The target, a glutaredoxin domain-containing protein from Chromadorea: MGNSPSISGQVFDTEIRNEVNADPVVMYSKKSCGYCKMAKTLLAEAKVDFVEKELDIVAKERPDEYQQYVNGLVYVTRSTTVPQIFICGKYIGGYTELNKLKEARKLLEAVEECA

The starting binder, a 120-residue nanobody: QVQLQESGGGLVQPGGSLRLSCAASGFTGSLDTMYWVRQAPEKGLEWVSTIFLDDGDTYYKDSVKGRFTVSRDNAKNTLYLQMNSLKPEDAAQYYCAANLAYSVVPRAYRGQGTQVTVSS

Modelled complex:
Amino acid sequence: MGNSPSISGQVFDTEIRNEVNADPVVMYSKKSCGYCKMAKTLLAEAKVDFVEKELDIVAKERPDEYQQYVNGLVYVTRSTTVPQIFICGKYIGGYTELNKLKEARKLLEAVEECA
Amino acid sequence: QVQLQESGGGLVQPGGSLRLSCAASGFTGSLDTMYWVRQAPEKGLEWVSTIFLDDGDTYYKDSVKGRFTVSRDNAKNTLYLQMNSLKPEDAAQYYCAANLAYSVVPRAYRGQGTQVTVSS
């Protein structure tokens, strides 16, 4: 077992990969996460549309599959914290990495690769 | 560092009631959820119920809806599971768990759990 026991051994990595490829910008978030709020503010100020996958909602709508969903996310990104941000299906990281793209004036260019 | 201690289990007849408690300590960050899982003989861990600590929303496995109620007291350190109309299928070791606000994985693991036995 890893750091936290899995209720199921299943890993929903195919579902995660499908989600992140369905829109140019996808962010996985939690309601009470401060860096998630900062990332959303950054994207709004840059006028970049994004799809938010709020894990709190997944937990409420699919409580018996939530752990397998999260296992899939961690499998794809190797990250256990939020936000987790994808641009054109590519994992960028969290707020720090997103901000670096903005500061380098590379954010819109990255998004437009698949627009 | 984070510790969860379950209590309140016991032996009860079908149709009876029990109230489980989970005392949580050692958290240094904000919790966003607490939940109950159970393990019966010959089965793996099974999710039972969840409470969201910011708004108090609760969610239940279908087979316990209407019979179980998860709640948290005003002191914020204790989670309860009120179990009514108990059935033999509810017999299990019950564990509580918690998740931190910024983490996608639980930071706290279940303690030793508390045993619920339902027999005539």

The site mixes charged and nonpolar surface. Target lysines K30, K31 and K60 form salt bridges with aspartates in the nanobody's CDR1 and CDR2 loops. CDR3 hydrogen-bonds to the backbone of target T80 and V82 and rests a valine against L55 and V70, while framework residue W47 lies against target P63 and D64.

Residues are numbered sequentially along each chain, not by an antibody scheme. Every structure and binding effect here is computed, and none has been measured. Each candidate makes substitutions in the parent, the best binder so far.

Q: Binder N99, in CDR3, only grazes target K30. What does N99E do?

A: Predicted affinity rises, and this candidate becomes the parent. E99 forms a salt bridge with target K30 and a hydrogen bond to target Y66, and nearby binder A101 settles against target S32. Glutamate is longer than asparagine and negatively charged, which probably lets it both reach and complement the lysine.

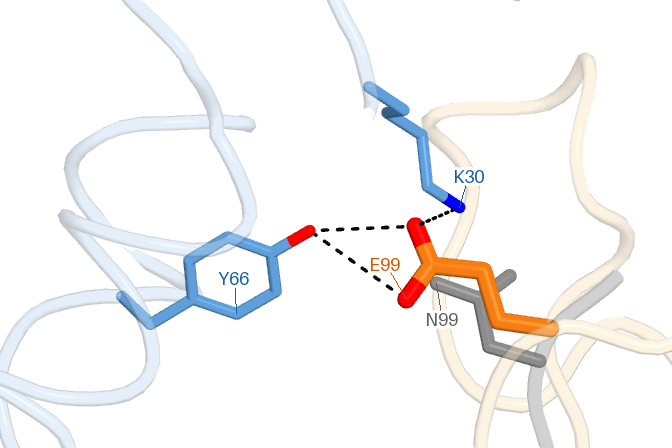
N99E with target K30 and Y66, showing the old side chain in gray, the new one in orange and target residues in blue. Here and below, any dashes link polar atoms that lie close in one sampled model; a bond that most other predictions lack is treated as absent in the text.

Q: In CDR2, F52 lies against target D56 and K60. How does F52D fare?

A: It comes out behind in the prediction. The model cannot place this binder reliably, so its contacts are unknown. Aspartate might pair with K60, but it gives up the ring's packing surface and could be repelled by D56.

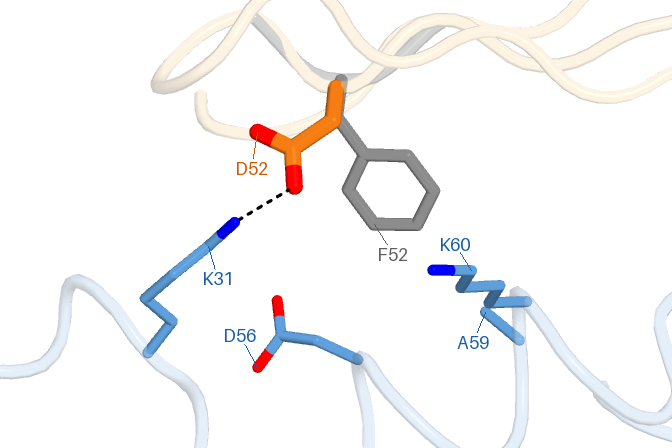
F52D with target K31, D56, A59 and K60.

Q: Binder D32 pairs with target K30, close to the like-charged D56. Binder V104 touches target L55, V70, T80 and V82, and shares a backbone hydrogen bond with T80. What happens with D32Y and V104G?

A: The candidate is far less likely to bind, by the model, and no dependable structure emerges. Tyrosine removes a charge, while glycine removes a nonpolar side chain and loosens the loop. Either could account for the loss.

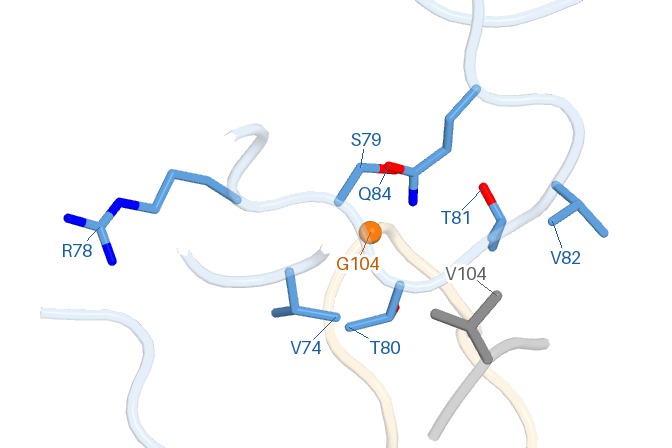
V104G laid onto the parent's pose, with target residues including V74, T80 and V82.

Q: D32E keeps the charge that pairs with target K30. What if it comes with S103F, at a CDR3 residue whose backbone hydrogen-bonds to the same lysine?

A: Predicted affinity falls sharply, leaving the binding geometry uncertain. The longer acid may sit poorly between target K30 and D56, or the phenyl ring may crowd the loop. This pair cannot separate the two.

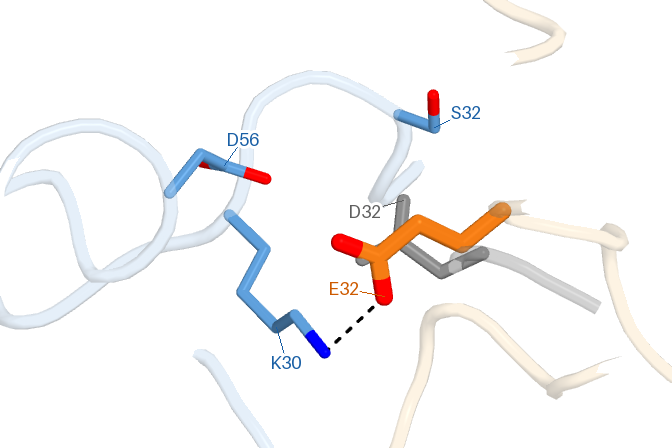
D32E with target K30, S32 and D56.

Q: Binder E99 holds a salt bridge to target K30 and a hydrogen bond to Y66. What is the effect of E99I?

A: By the model, binding becomes less likely. There is no trustworthy pose to inspect, but an isoleucine side chain can make neither polar interaction, which is the probable cost.

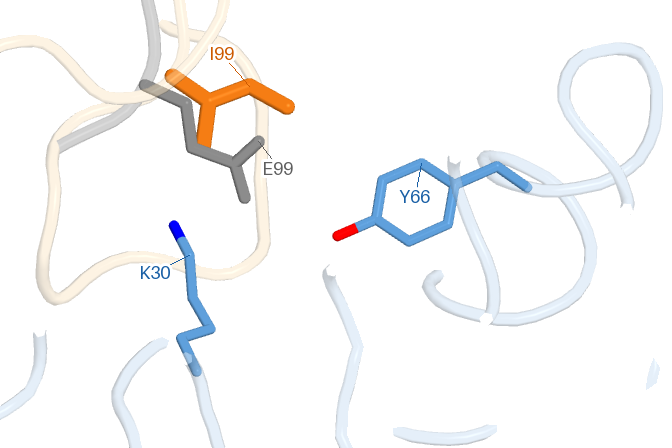
E99I with target K30 and Y66.

Q: E99Q alters that same partner of target K30 and Y66, and A101K replaces the alanine resting on target S32. How do they do together?

A: They come out behind the parent in the prediction, with the contacts unresolved. Glutamine keeps roughly the shape of glutamate but cannot form a salt bridge, and the new lysine brings positive charge toward target K30 and K31. Both plausibly weaken the electrostatic match.

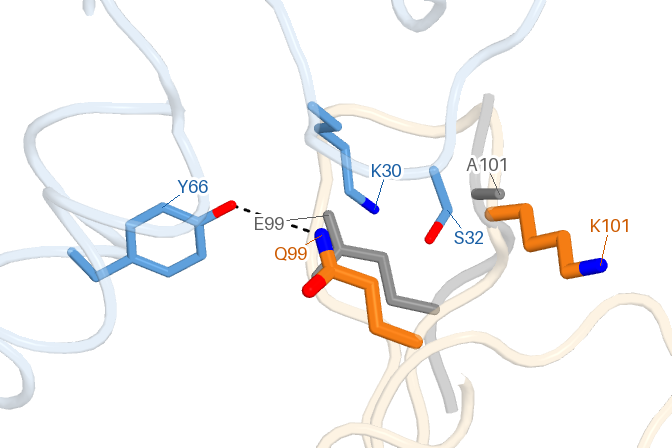
E99Q and A101K with target K30, S32 and Y66.

Q: The backbone of binder L100 hydrogen-bonds to target K30, and binder V105 leans on target T80. What follows from L100G and V105I?

A: A large drop in predicted affinity follows, and the model settles on no clear arrangement. Glycine can still make backbone hydrogen bonds, but its flexibility may leave CDR3 less well shaped for them. A contribution from the larger isoleucine cannot be excluded.

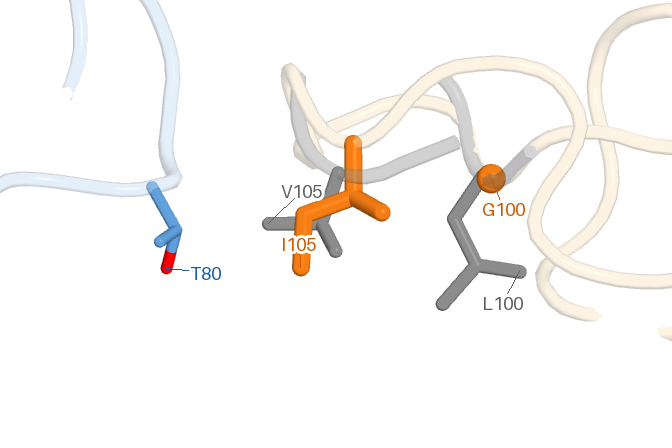
L100G and V105I with target T80.

Q: D54, in CDR2, sits against target K31 and forms a salt bridge with it. Where does D54Q land?

A: It lands far behind in the prediction. Although the new pose is uncertain, this substitution stands alone, so the effect belongs to position 54. A longer, neutral amide appears to be a poor replacement for a short acid beside this lysine.

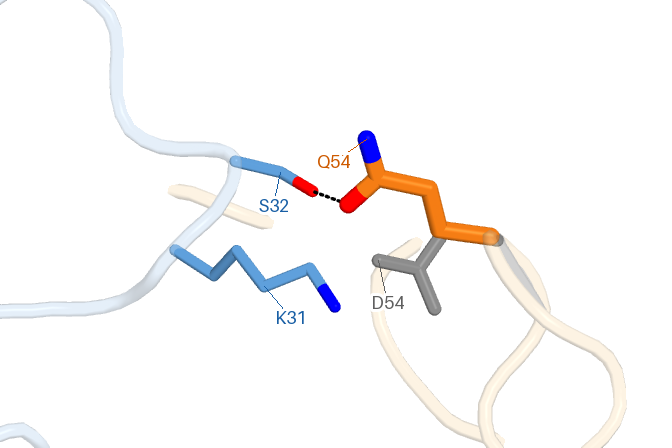
D54Q with target K31 and S32.

Q: Binder F52 contacts target D56 and K60, while S103 uses its backbone to engage target K30. What about F52E with S103G?

A: The model rates this candidate much less likely to bind and cannot position it with confidence. As with F52D, an acid replaces a ring near the target's own D56. Glycine may add to the cost by making CDR3 more mobile.

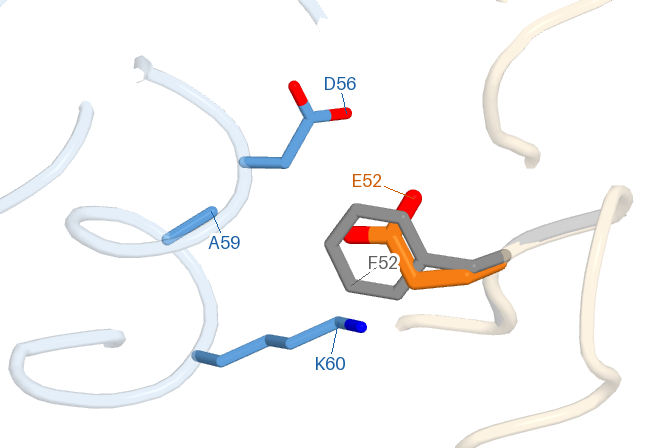
F52E laid onto the parent's pose, with target D56, A59 and K60.

Q: Y35, in CDR1, just brushes target Y66, and binder E99 bonds with both Y66 and K30. How does the combination of Y35L and E99F compare?

A: Predicted affinity falls steeply, with no reliable picture of the interface. Losing the acid at 99 is a likely cause, in line with E99I, though the bulk of phenylalanine or the loss of Y35 may also matter.

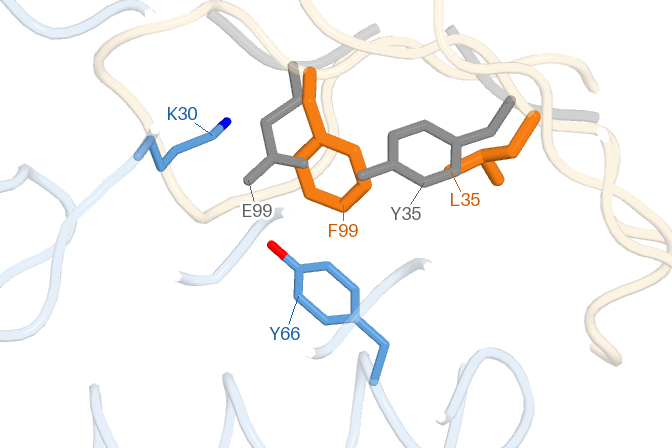
Y35L and E99F with target K30 and Y66.

Q: Binder D55 forms a salt bridge with target K31, and S103 has its backbone bond to target K30. What if both become threonine, as D55T and S103T?

A: The candidate trails far behind in the prediction, and its placement is unclear. One substitution removes negative charge near the target's lysines. The other puts a branch next to the CDR3 backbone, which could distort the loop. Their shares of the loss are unknown.

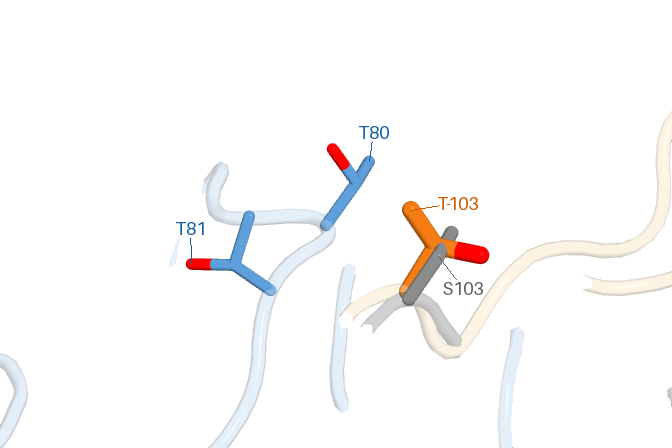
S103T with target T80 and T81.

Q: Binder Y102 hydrogen-bonds to target V82, backbone to backbone. What does Y102V change?

A: Modelled affinity falls, and the pose is too uncertain to read. The parent's contact does not explain this, since valine has the same backbone groups. Perhaps tyrosine better supports the loop shape that presents them.

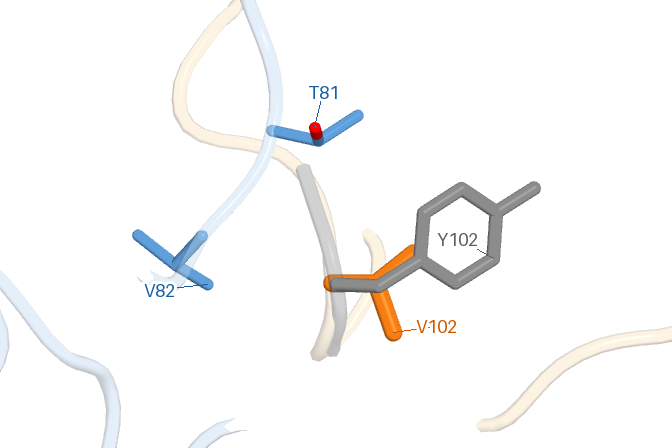
Y102V with target T81 and V82.

Q: In CDR3, A101 touches target S32, and R107 makes only glancing contact with target P5. What comes of A101I and R107Y?

A: This candidate comes out far ahead in the prediction, and both substitutions pass into the parent. I101 stays against target S32, while Y107 lies against target Q67. Elsewhere, binder F52 gains contact with target A59 and binder Y59 with target P63, although binder D55 loses its salt bridge to K31.

Better packing may explain the gain, as may removing a positive charge from a binder that faces a lysine-rich site. Neither substitution can be credited alone.

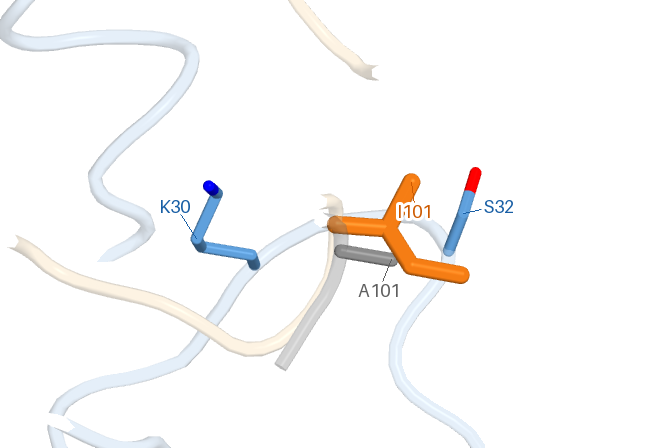
A101I with target K30 and S32.

Q: In this parent, S103 still bonds through its backbone to target K30. Binder V104 touches target L55 and T80 and bonds to the T80 backbone. How do S103M and V104I perform?

A: They leave the nanobody less likely to bind, by the model. Yet the backbone bonds survive, I104 additionally reaches target V70, L73 and V74, and binder I101 gains a backbone hydrogen bond to K30. These contacts do not explain the result, a reminder that touching more of the target need not improve a prediction.

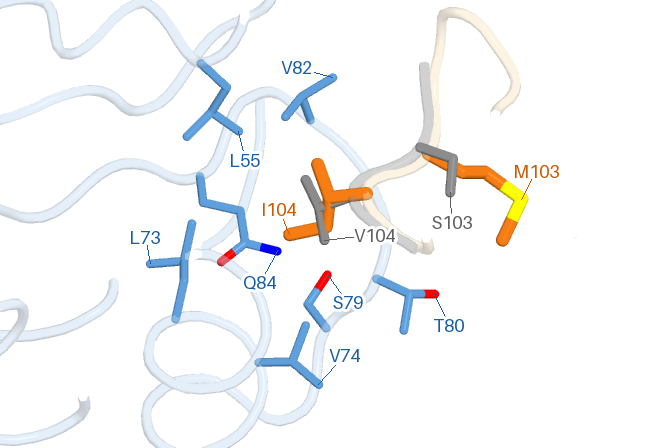
S103M and V104I with target residues including L55, L73, V74 and T80.

Q: Binder Y59 rests against target K60 and P63, and V105 against target T80. What is the result of Y59P with V105L?

A: Predicted affinity rises, and the pair is carried forward. P59 touches P63 but not K60, and L105 keeps the T80 contact. With no new partners, the cause is unclear. Proline may stiffen the end of CDR2, or leucine may fit T80 more comfortably.

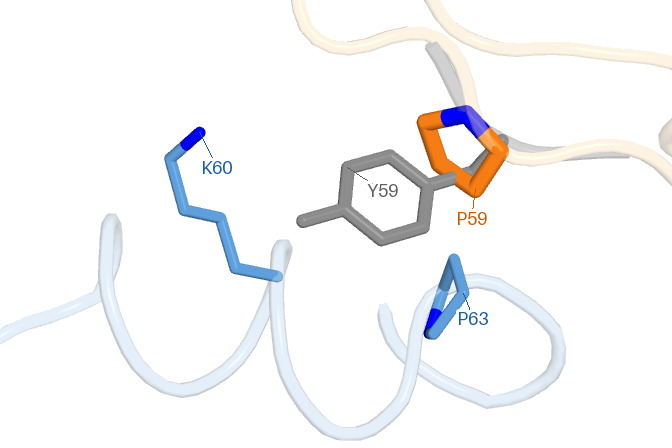
Y59P with target K60 and P63.

Q: Binder E99 now lies against target Y66 as well as hydrogen-bonding to it and pairing with K30. What does E99N, a return to the starting residue, do here?

A: It puts the candidate far behind in the prediction. N99 scarcely reaches K30, and a new backbone hydrogen bond from binder V104 to target Y66 does not compensate. The charge and reach of glutamate appear to matter in this background too.

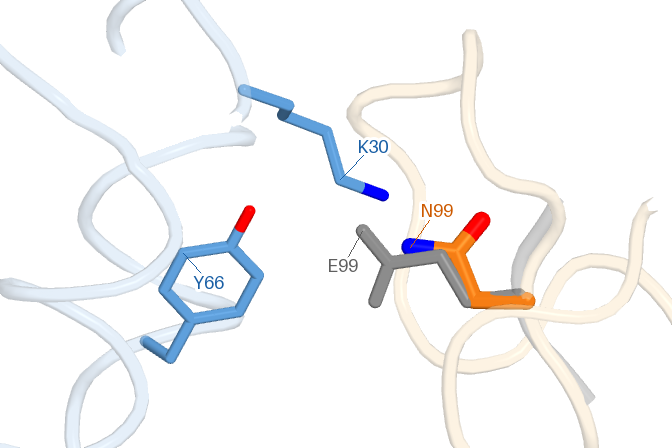
E99N with target K30 and Y66.

The best design overall carries Y59P, N99E, A101I, V105L and R107Y. It comes out far ahead of the start in the prediction, and its interface is modelled with confidence.

Its sequence: QVQLQESGGGLVQPGGSLRLSCAASGFTGSLDTMYWVRQAPEKGLEWVSTIFLDDGDTPYKDSVKGRFTVSRDNAKNTLYLQMNSLKPEDAAQYYCAAELIYSVLPYAYRGQGTQVTVSS

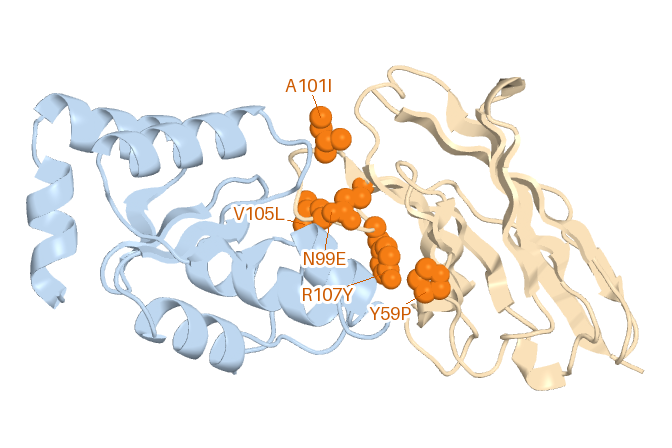
The final complex, with the target in pale blue, the binder in pale orange and side chains that differ from the start as orange spheres.

So what does this target want? The predictions favor acids facing its lysines. The clearest cases are binder E99, which engages target K30 and Y66, and binder D54, which pairs with K31. In the best design, binder D32 also pairs with K30, and D55 and D57 with K60, though none of these is tested alone.

Around those charges, the predictions favor nonpolar and aromatic packing: binder F52 against target A59 and K60, and V104 against L55 and T80. Binder I101 with Y107, and P59 with L105, are favored as pairs. CDR3 also binds through its backbone at positions 100, 102, 103 and 104, where the best design retains leucine, tyrosine, serine and valine.

The predictions disfavor neutral replacements at binder positions 54 and 99, an acid at 52 near target D56, and valine at 102. Every candidate that adds a glycine to CDR3 or replaces S103 also falls behind, though always alongside another substitution. The binder they favor matches the lysines with well-placed acids and keeps CDR3 shaped for its backbone hydrogen bonds.